# Designing a nanobody against a DUF4773 domain-containing protein

The target is a DUF4773 domain-containing protein from Bdelloidea.

Target sequence, which may be one domain of the protein: MFYPFLFLIALNIATISSYETKPNWSGTFNVTPLCNRDVCCCLSGEVNVKEIAYFFMTLSGKLVGQCNGLSTFFLPAIKPSTFSTKLPIVGVMNLSEDSTLVTVESPLGTHCNGRAVRKS

Starting nanobody, numbered straight along the chain: QVQLQESGGGLVQAGGSLRLSCAASGSSYSILLMGWYRQAPGKEREFVATITDGGYTQYADSVKGRFTISRDNAKNTVYLQMNSLKPEDTAVYYCAVLAQSLGNPDDLRGYWGQGTQVTVSS

Folding the sequences together gives this model.
């Protein structure tokens, strides 16, 4: 994906913080409506991403929908050095260049995709 | 506390194979994730492969199809089978472990091995 607007204006460097060169995966994200809970297991509420010892992270939060009776999740993972990572079972997680938006491309189809926005 | 014992590094010709091992020992912890990172001279440490306690694996694109990570949960030992080695694979390889305290599930800690040198000659 091209981000041509990333280098458009660089005159006042202190006022432009819409572009980050490094991903920031850690923090709390609010899940926004996207995932169809009637047929999918969906994230709900807040998702917490905690960095552990520089190279690891944990993801935790609530689940709704077709989750086989589970209402929460806890997933240890490698903290990515890039803006995209593939996690088994979960799918492809993408972080926006300003690290404010996470999307999940579900292996089960677009109706199970996820989206969350960084809590300010 | 978790202690790591690495082995299996060495010198090998391009196209050859090596197998790295890392045994995690310690009481009162569950090992959630084990894996390998590497660092070549003058470069940043990079991810190689990881495996969860449930057996799910991830690989860096540069090693996919050549390296295989596996784990013996009974021994808390992770292995990295490295085939079709290239000079670009020359690096210090570090075992990495994410552990969770059995007495306090919120107590999560990362541990690193001392590193083992892998040198692939052309």
């Amino acid at each position: 994906m091209f981000y041509p607007f990333l280098f458009l204006i660089a005159l006042n460097i202190a006022t432009i913080s819409s572009y980050e060169t490094k991903p920031n995966w850690s923090g709390t994200f609010n899940v926004t409506p996207l995932c169809n809970r009637d047929v999918c297991c969906c994230l709900s509420g807040e998702v917490n991403v905690k960095e552990i010892a520089y190279f690891f992270m944990t993801l935790s939060g609530k689940l709704v929908g077709q989750c086989n009776g589970l209402s929460t999740f806890f997933l240890p993972a490698i903290k990515p050095s890039t803006f995209s990572t593939k996690l088994p079972i979960v799918g492809v997680m993408n972080l926006s260049e300003d690290s404010t938006l996470v999307t999940v491309e579900s292996p089960l189809g677009t109706h199970c995709n996820g989206r969350a926005v960084r809590k300010s | 506390q978790v202690q790591l014992q690495e082995s299996g590094g060495g010198l090998v010709q391009a196209g050859g194979s090596l197998r790295l091992s890392c045994a995690a020992s310690g009481s009162s912890y569950s090992i959630l994730l084990m894996g390998w990172y590497r660092q070549a001279p003058g470069k940043e440490r990079e991810f190689v492969a990881t495996i969860t306690d449930g057996g799910y694996t991830q690989y860096a694109d540069s090693v996919k199809g050549r390296f295989t990570i596996s784990r013996d949960n009974a021994k808390n030992t992770v292995y990295l089978q490295m085939n079709s080695l290239k000079p670009e694979d020359t690096a210090v390889y570090y075992c990495a472990v994410l552990a969770q305290s059995l007495g306090n599930p919120d107590d999560l800690r990362g541990y690193w091995g001392q590193g083992t040198q892998v040198t692939v000659s052309s």

All structures here are computer models, so every effect on binding is a prediction and none is a measurement.

## The CDR2 and CDR3 loops

What happens when the binder takes Y56I in CDR2 together with G110Y in CDR3? This mutant is predicted to bind worse than the starting design, which remains the template, the best design so far on which each mutant is built. In the template, binder Y56 lies against target P88 and I89, while G110 only grazes target I52, A53 and F56. The mutant has no reliable modeled placement, so its contacts cannot explain the result. Losing a flat ring could matter, as could putting a large one where glycine needs almost no room.

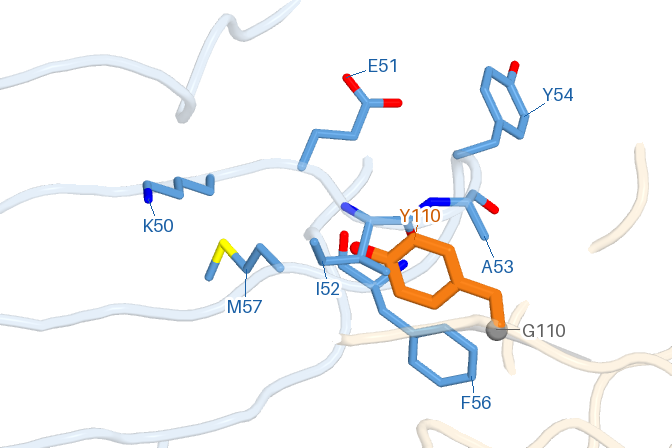
G110Y, laid onto the template's pose near target I52, A53, Y54 and F56, with the old side chain gray, the new one orange and the target's residues blue. The close-ups each come from a single predicted structure, whose polar contacts are dashed; some don't hold up in repeat predictions, and the text doesn't count them.

How do the same positions respond to Y56L and G110R? The pair comes out behind in the prediction, and the template stays. Again the model cannot settle on how the proteins meet. Leucine is hydrophobic but lacks the broad face that tyrosine offers target P88, and arginine brings length and charge beside a largely nonpolar patch. Both mutants alter both positions, so neither position can be singled out.

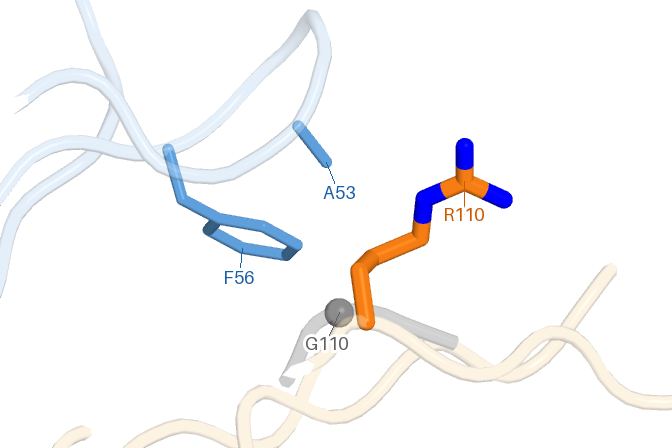
G110R beside target A53 and F56.

What about T52W and Q58L, both in CDR2? Together they score above the template and take its place. Binder T52 has no lasting contact with the target, whereas W52 rests against target P76, A77 and P88 and forms a hydrogen bond to the backbone of P76. Tryptophan suits such a site, with a wide ring for the prolines and an NH for a backbone oxygen.

Binder L58, meanwhile, gives up the glutamine's hydrogen bond to the target K86 backbone and its contact with P88, and merely brushes T85 and K86. Binder Y56 also loses target I89, and binder L108 loses target T58. The tryptophan looks like the source of the gain, though the paired mutations leave that unproven.

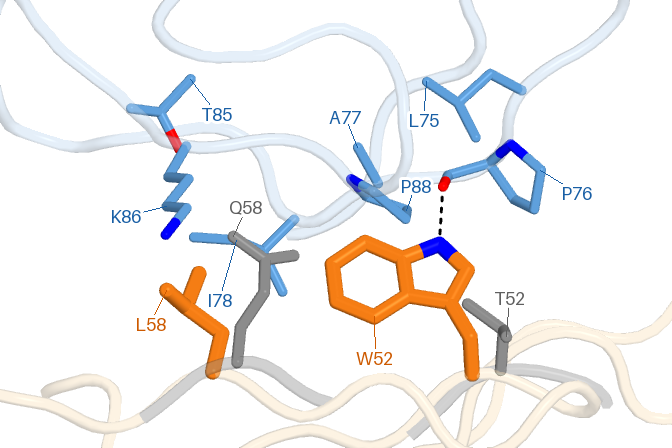
T52W and Q58L with target P76, A77, T85, K86 and P88.

What does Q100R do in CDR3? It is expected to help, and it is carried forward. Binder Q100 hardly reaches target F74, but R100 settles against it. Arginine has a long stem and a flat, positively charged end, both of which can sit well on an aromatic ring. That closer fit is a plausible reason for the gain.

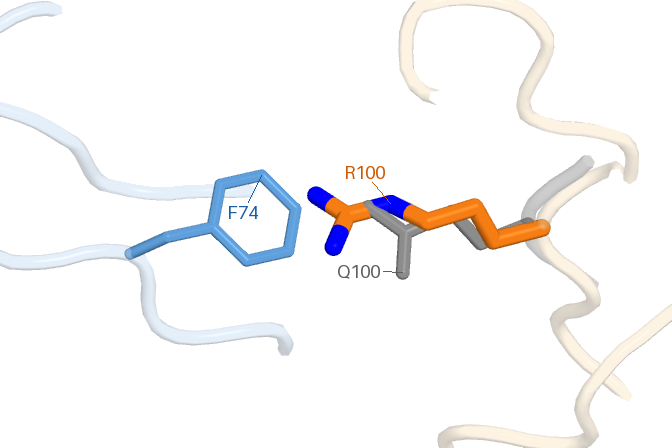
Q100R next to target F74.

## The surface around target F56 and I78

How does the binder fare with T50F in CDR2? The prediction is about level with the template, so T50 stays. The threonine already touches target I78. Phenylalanine keeps that contact and adds target F56, but binder Y37 loses its hold on I78. The larger ring seems to trade one contact for another, a reminder to check a mutation's neighbors too.

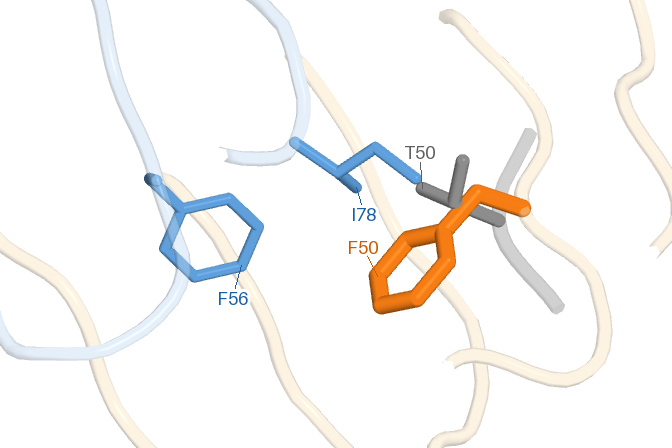
T50F with target F56 and I78.

And L33M in CDR1, combined with G54V in CDR2? This mutant is predicted to bind worse and is set aside. Binder M33 meets the same target residues as L33, namely F56, P76, A77 and I78, and neither glycine nor valine at binder position 54 makes a stable contact. The contacts therefore leave the loss unexplained. Methionine's flexibility or valine's restriction of the loop backbone might contribute.

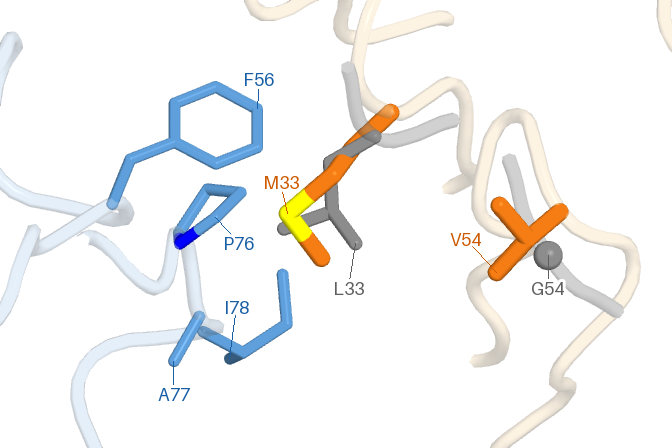
L33M and G54V, shown with target F56, P76, A77 and I78.

What follows from L33A with Y56R? The mutant scores far below the template, which is kept, and it has no dependable modeled position on the target. Alanine is probably too short to fill the place of binder L33 among target F56, P76, A77 and I78. Arginine puts a charge where binder Y56, in the current template, covers nonpolar target P88 and I89. Either change, or both, could account for the drop.

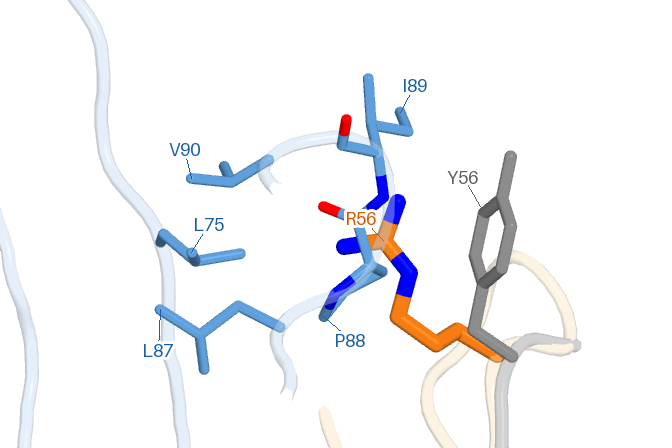
Y56R, laid onto the template's pose near target L87, P88 and I89.

Where do A96I and L108S, both in CDR3, leave the design? They come out ahead in the prediction, and both enter the template. Binder A96 touches target F56, while the larger I96 reaches both F55 and F56, placing a branched hydrocarbon against their rings. Binder S108 largely lets go of target I52 and F74, which the leucine lay against.

Nearby, binder L98 gains target P76, while binder Y37 loses both its contact with target I78 and its hydrogen bond to the F55 backbone. Better filling beside the phenylalanines may outweigh these losses, but the two mutations cannot be credited separately.

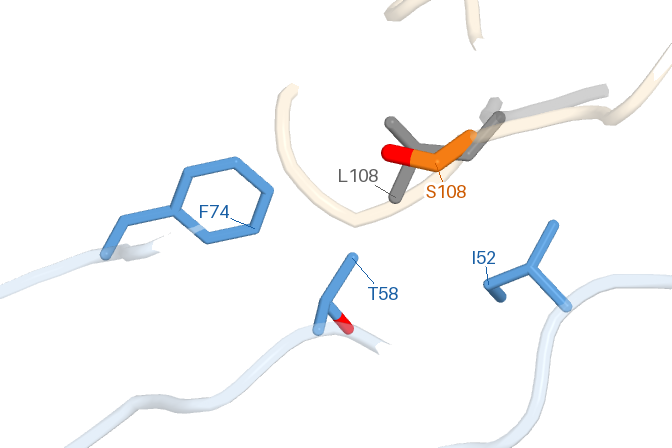
L108S with target I52, T58 and F74.

What if L58Q and R100Q restore both original glutamines? This is expected to hurt greatly, and the template is unchanged. Binder Q58 only skims target I78, T85 and K86, without recovering its hydrogen bond, and binder Y56 loses a contact with target L87. Binder Q100 still lies against target F74, as the arginine does. The direction agrees with the earlier preference for R100, although these modest contact changes do not explain so large a fall.

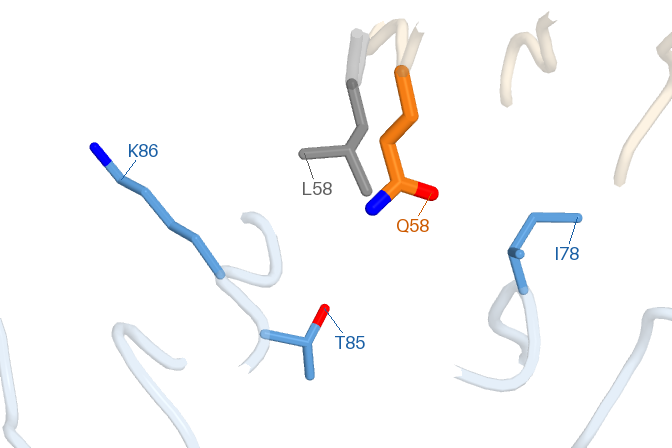
L58Q near target I78, T85 and K86.

How does L33P behave alongside S108G? The mutant falls far behind in the prediction and is dropped, with no trustworthy model of the complex. Proline shortens the side chain that meets target F56, P76, A77 and I78, and it constrains the CDR1 backbone. Glycine removes a serine that scarcely contacts the target, but may loosen CDR3. Each replacement of binder L33 has now lost ground, though always with a second mutation present.

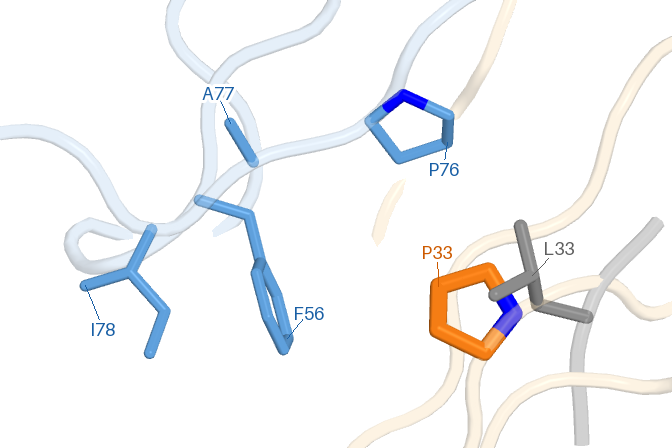
L33P among target F56, P76, A77 and I78.

## The stretch from target K86 to P88

What does G54F do on its own? It is predicted to bind better, and this mutant becomes the template. Binder G54 has no steady partner, but F54 reaches target P88, joining binder W52 and Y56 around it. Aromatic faces pair well with proline rings, which may be why phenylalanine finds a contact that valine does not. The gain comes even though binder L32 loses target F74 and binder L33 loses target P76.

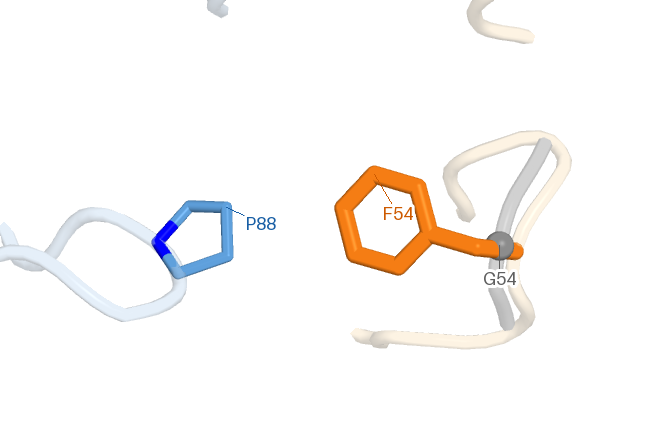
G54F beside target P88.

What comes of S30R in CDR1 together with L58Q? This mutant scores above the template, and both mutations are kept. Binder position 30 makes no persistent target contact as either serine or arginine. Binder L58 only brushes target K86, whereas Q58 now forms a hydrogen bond to its backbone, something a leucine side chain cannot do.

That bond is the visible gain, though an indirect effect of R30 cannot be excluded. The same L58Q makes no such bond in the earlier mutant with R100Q, so its value seems to depend on the surrounding design.

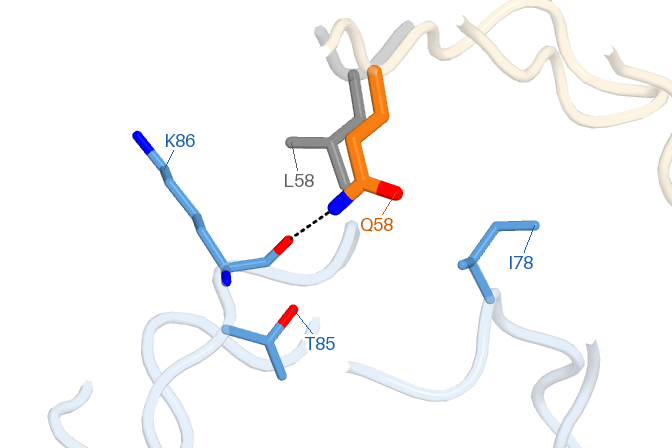
L58Q with target I78, T85 and K86.

## Binder positions 96 and 56

How does I96F fare next to the target's own phenylalanines? It is predicted to bind far worse, so I96 stays. The isoleucine fits against target F55 and F56, but the mutant yields no convincing bound arrangement to compare. A likely reading is that the space accepts a compact branched side chain and is too tight for a rigid ring.

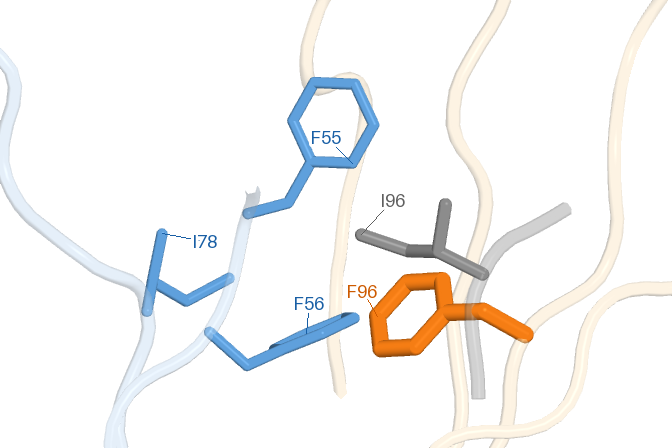
I96F near target F55, F56 and I78.

What is the effect of Y56G? It is expected to hurt badly and is not adopted. Binder Y56 covers target P88, which glycine can barely reach. Binder F54 picks up target I89, but binder W52 no longer rests against target P76. This lone mutation shows that the tyrosine matters in the model, perhaps both as a contact and as a support for the rest of CDR2.

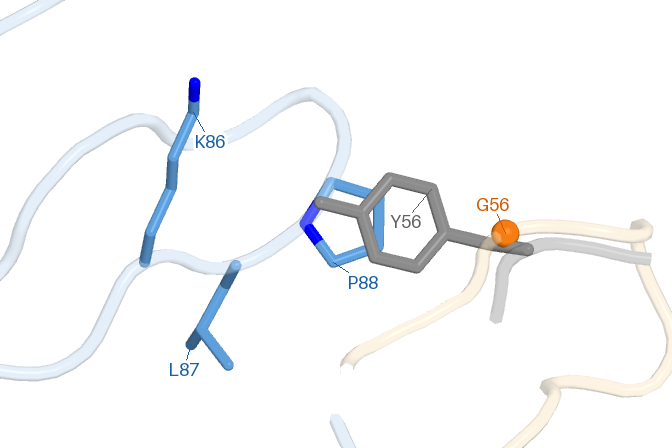
Y56G with target K86, L87 and P88.

What about the subtler pair Y56F and I96V? It comes out behind in the prediction, leaving the template in place. Binder F56 keeps the tyrosine's contact with target P88 and adds L87, while binder V96 still touches target F55 and F56. These contacts offer no clear explanation. The missing hydroxyl could matter, or valine, one carbon smaller, could fill its space less fully.

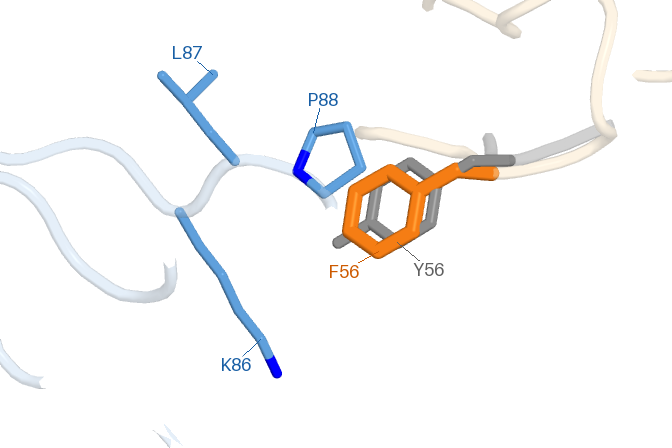
Y56F beside target K86, L87 and P88.

What does I96P do? It scores far below the template, and isoleucine is retained. Binder P96 still meets target F55 and F56, so the contacts alone do not account for the loss. Proline lacks a backbone NH and fits poorly in a strand, so it may distort the base of CDR3.

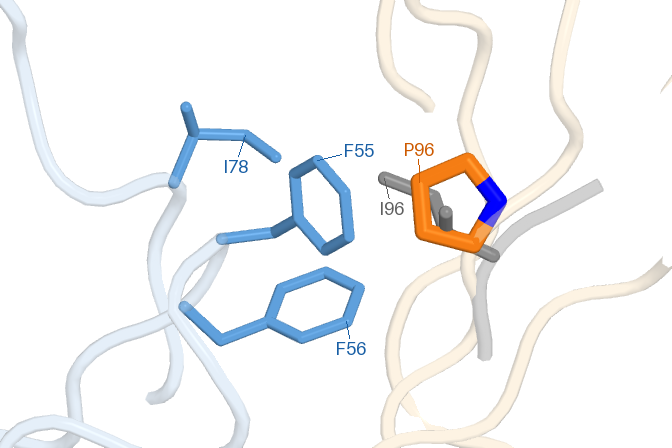
I96P with target F55, F56 and I78.

## What the target favors

The best design is the template established by S30R and L58Q. It differs from the start by S30R, T52W, G54F, A96I, Q100R and L108S, and it is predicted to bind far better, with a confidently modeled interface.

Its sequence: QVQLQESGGGLVQAGGSLRLSCAASGSSYRILLMGWYRQAPGKEREFVATIWDFGYTQYADSVKGRFTISRDNAKNTVYLQMNSLKPEDTAVYYCIVLARSLGNPDDSRGYWGQGTQVTVSS

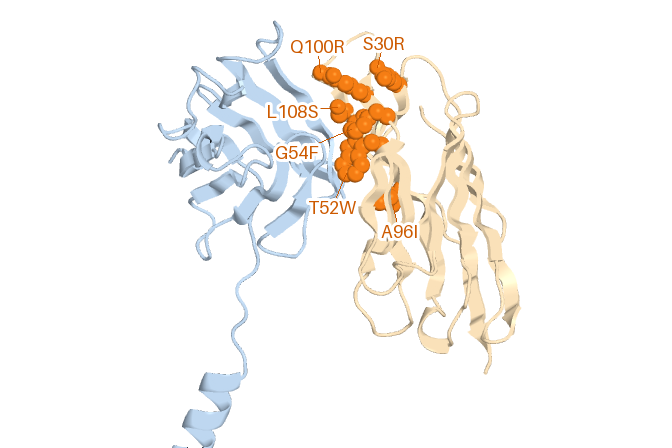
The final complex, with the target pale blue, the binder pale orange and the side chains that differ from the start as orange spheres.

The predictions favor a largely hydrophobic binding face. Around target P88 they favor aromatic rings at binder positions 52, 54 and 56, with W52 also bonding to the target P76 backbone. Beside target F55 and F56, isoleucine appears the best fit among the residues tried at binder position 96. At the edges, binder R100 suits target F74, and Q58 can supply a hydrogen bond to the target K86 backbone.

Unchanged residues carry much of the remaining modeled interface. Binder L32, L33 and L98 cover the patch formed by target I52, F56, P76, A77 and I78. Framework Y37, R45 and W112 surround target F55, while binder F47 and T50 meet I78, where enlarging T50 to phenylalanine brings no predicted benefit.

The clearest things to avoid are stripping the side chain from binder Y56 and placing phenylalanine or proline at position 96. With less certainty, because those mutations come in pairs, the predictions also favor keeping leucine at binder position 33 and leaving G110 small.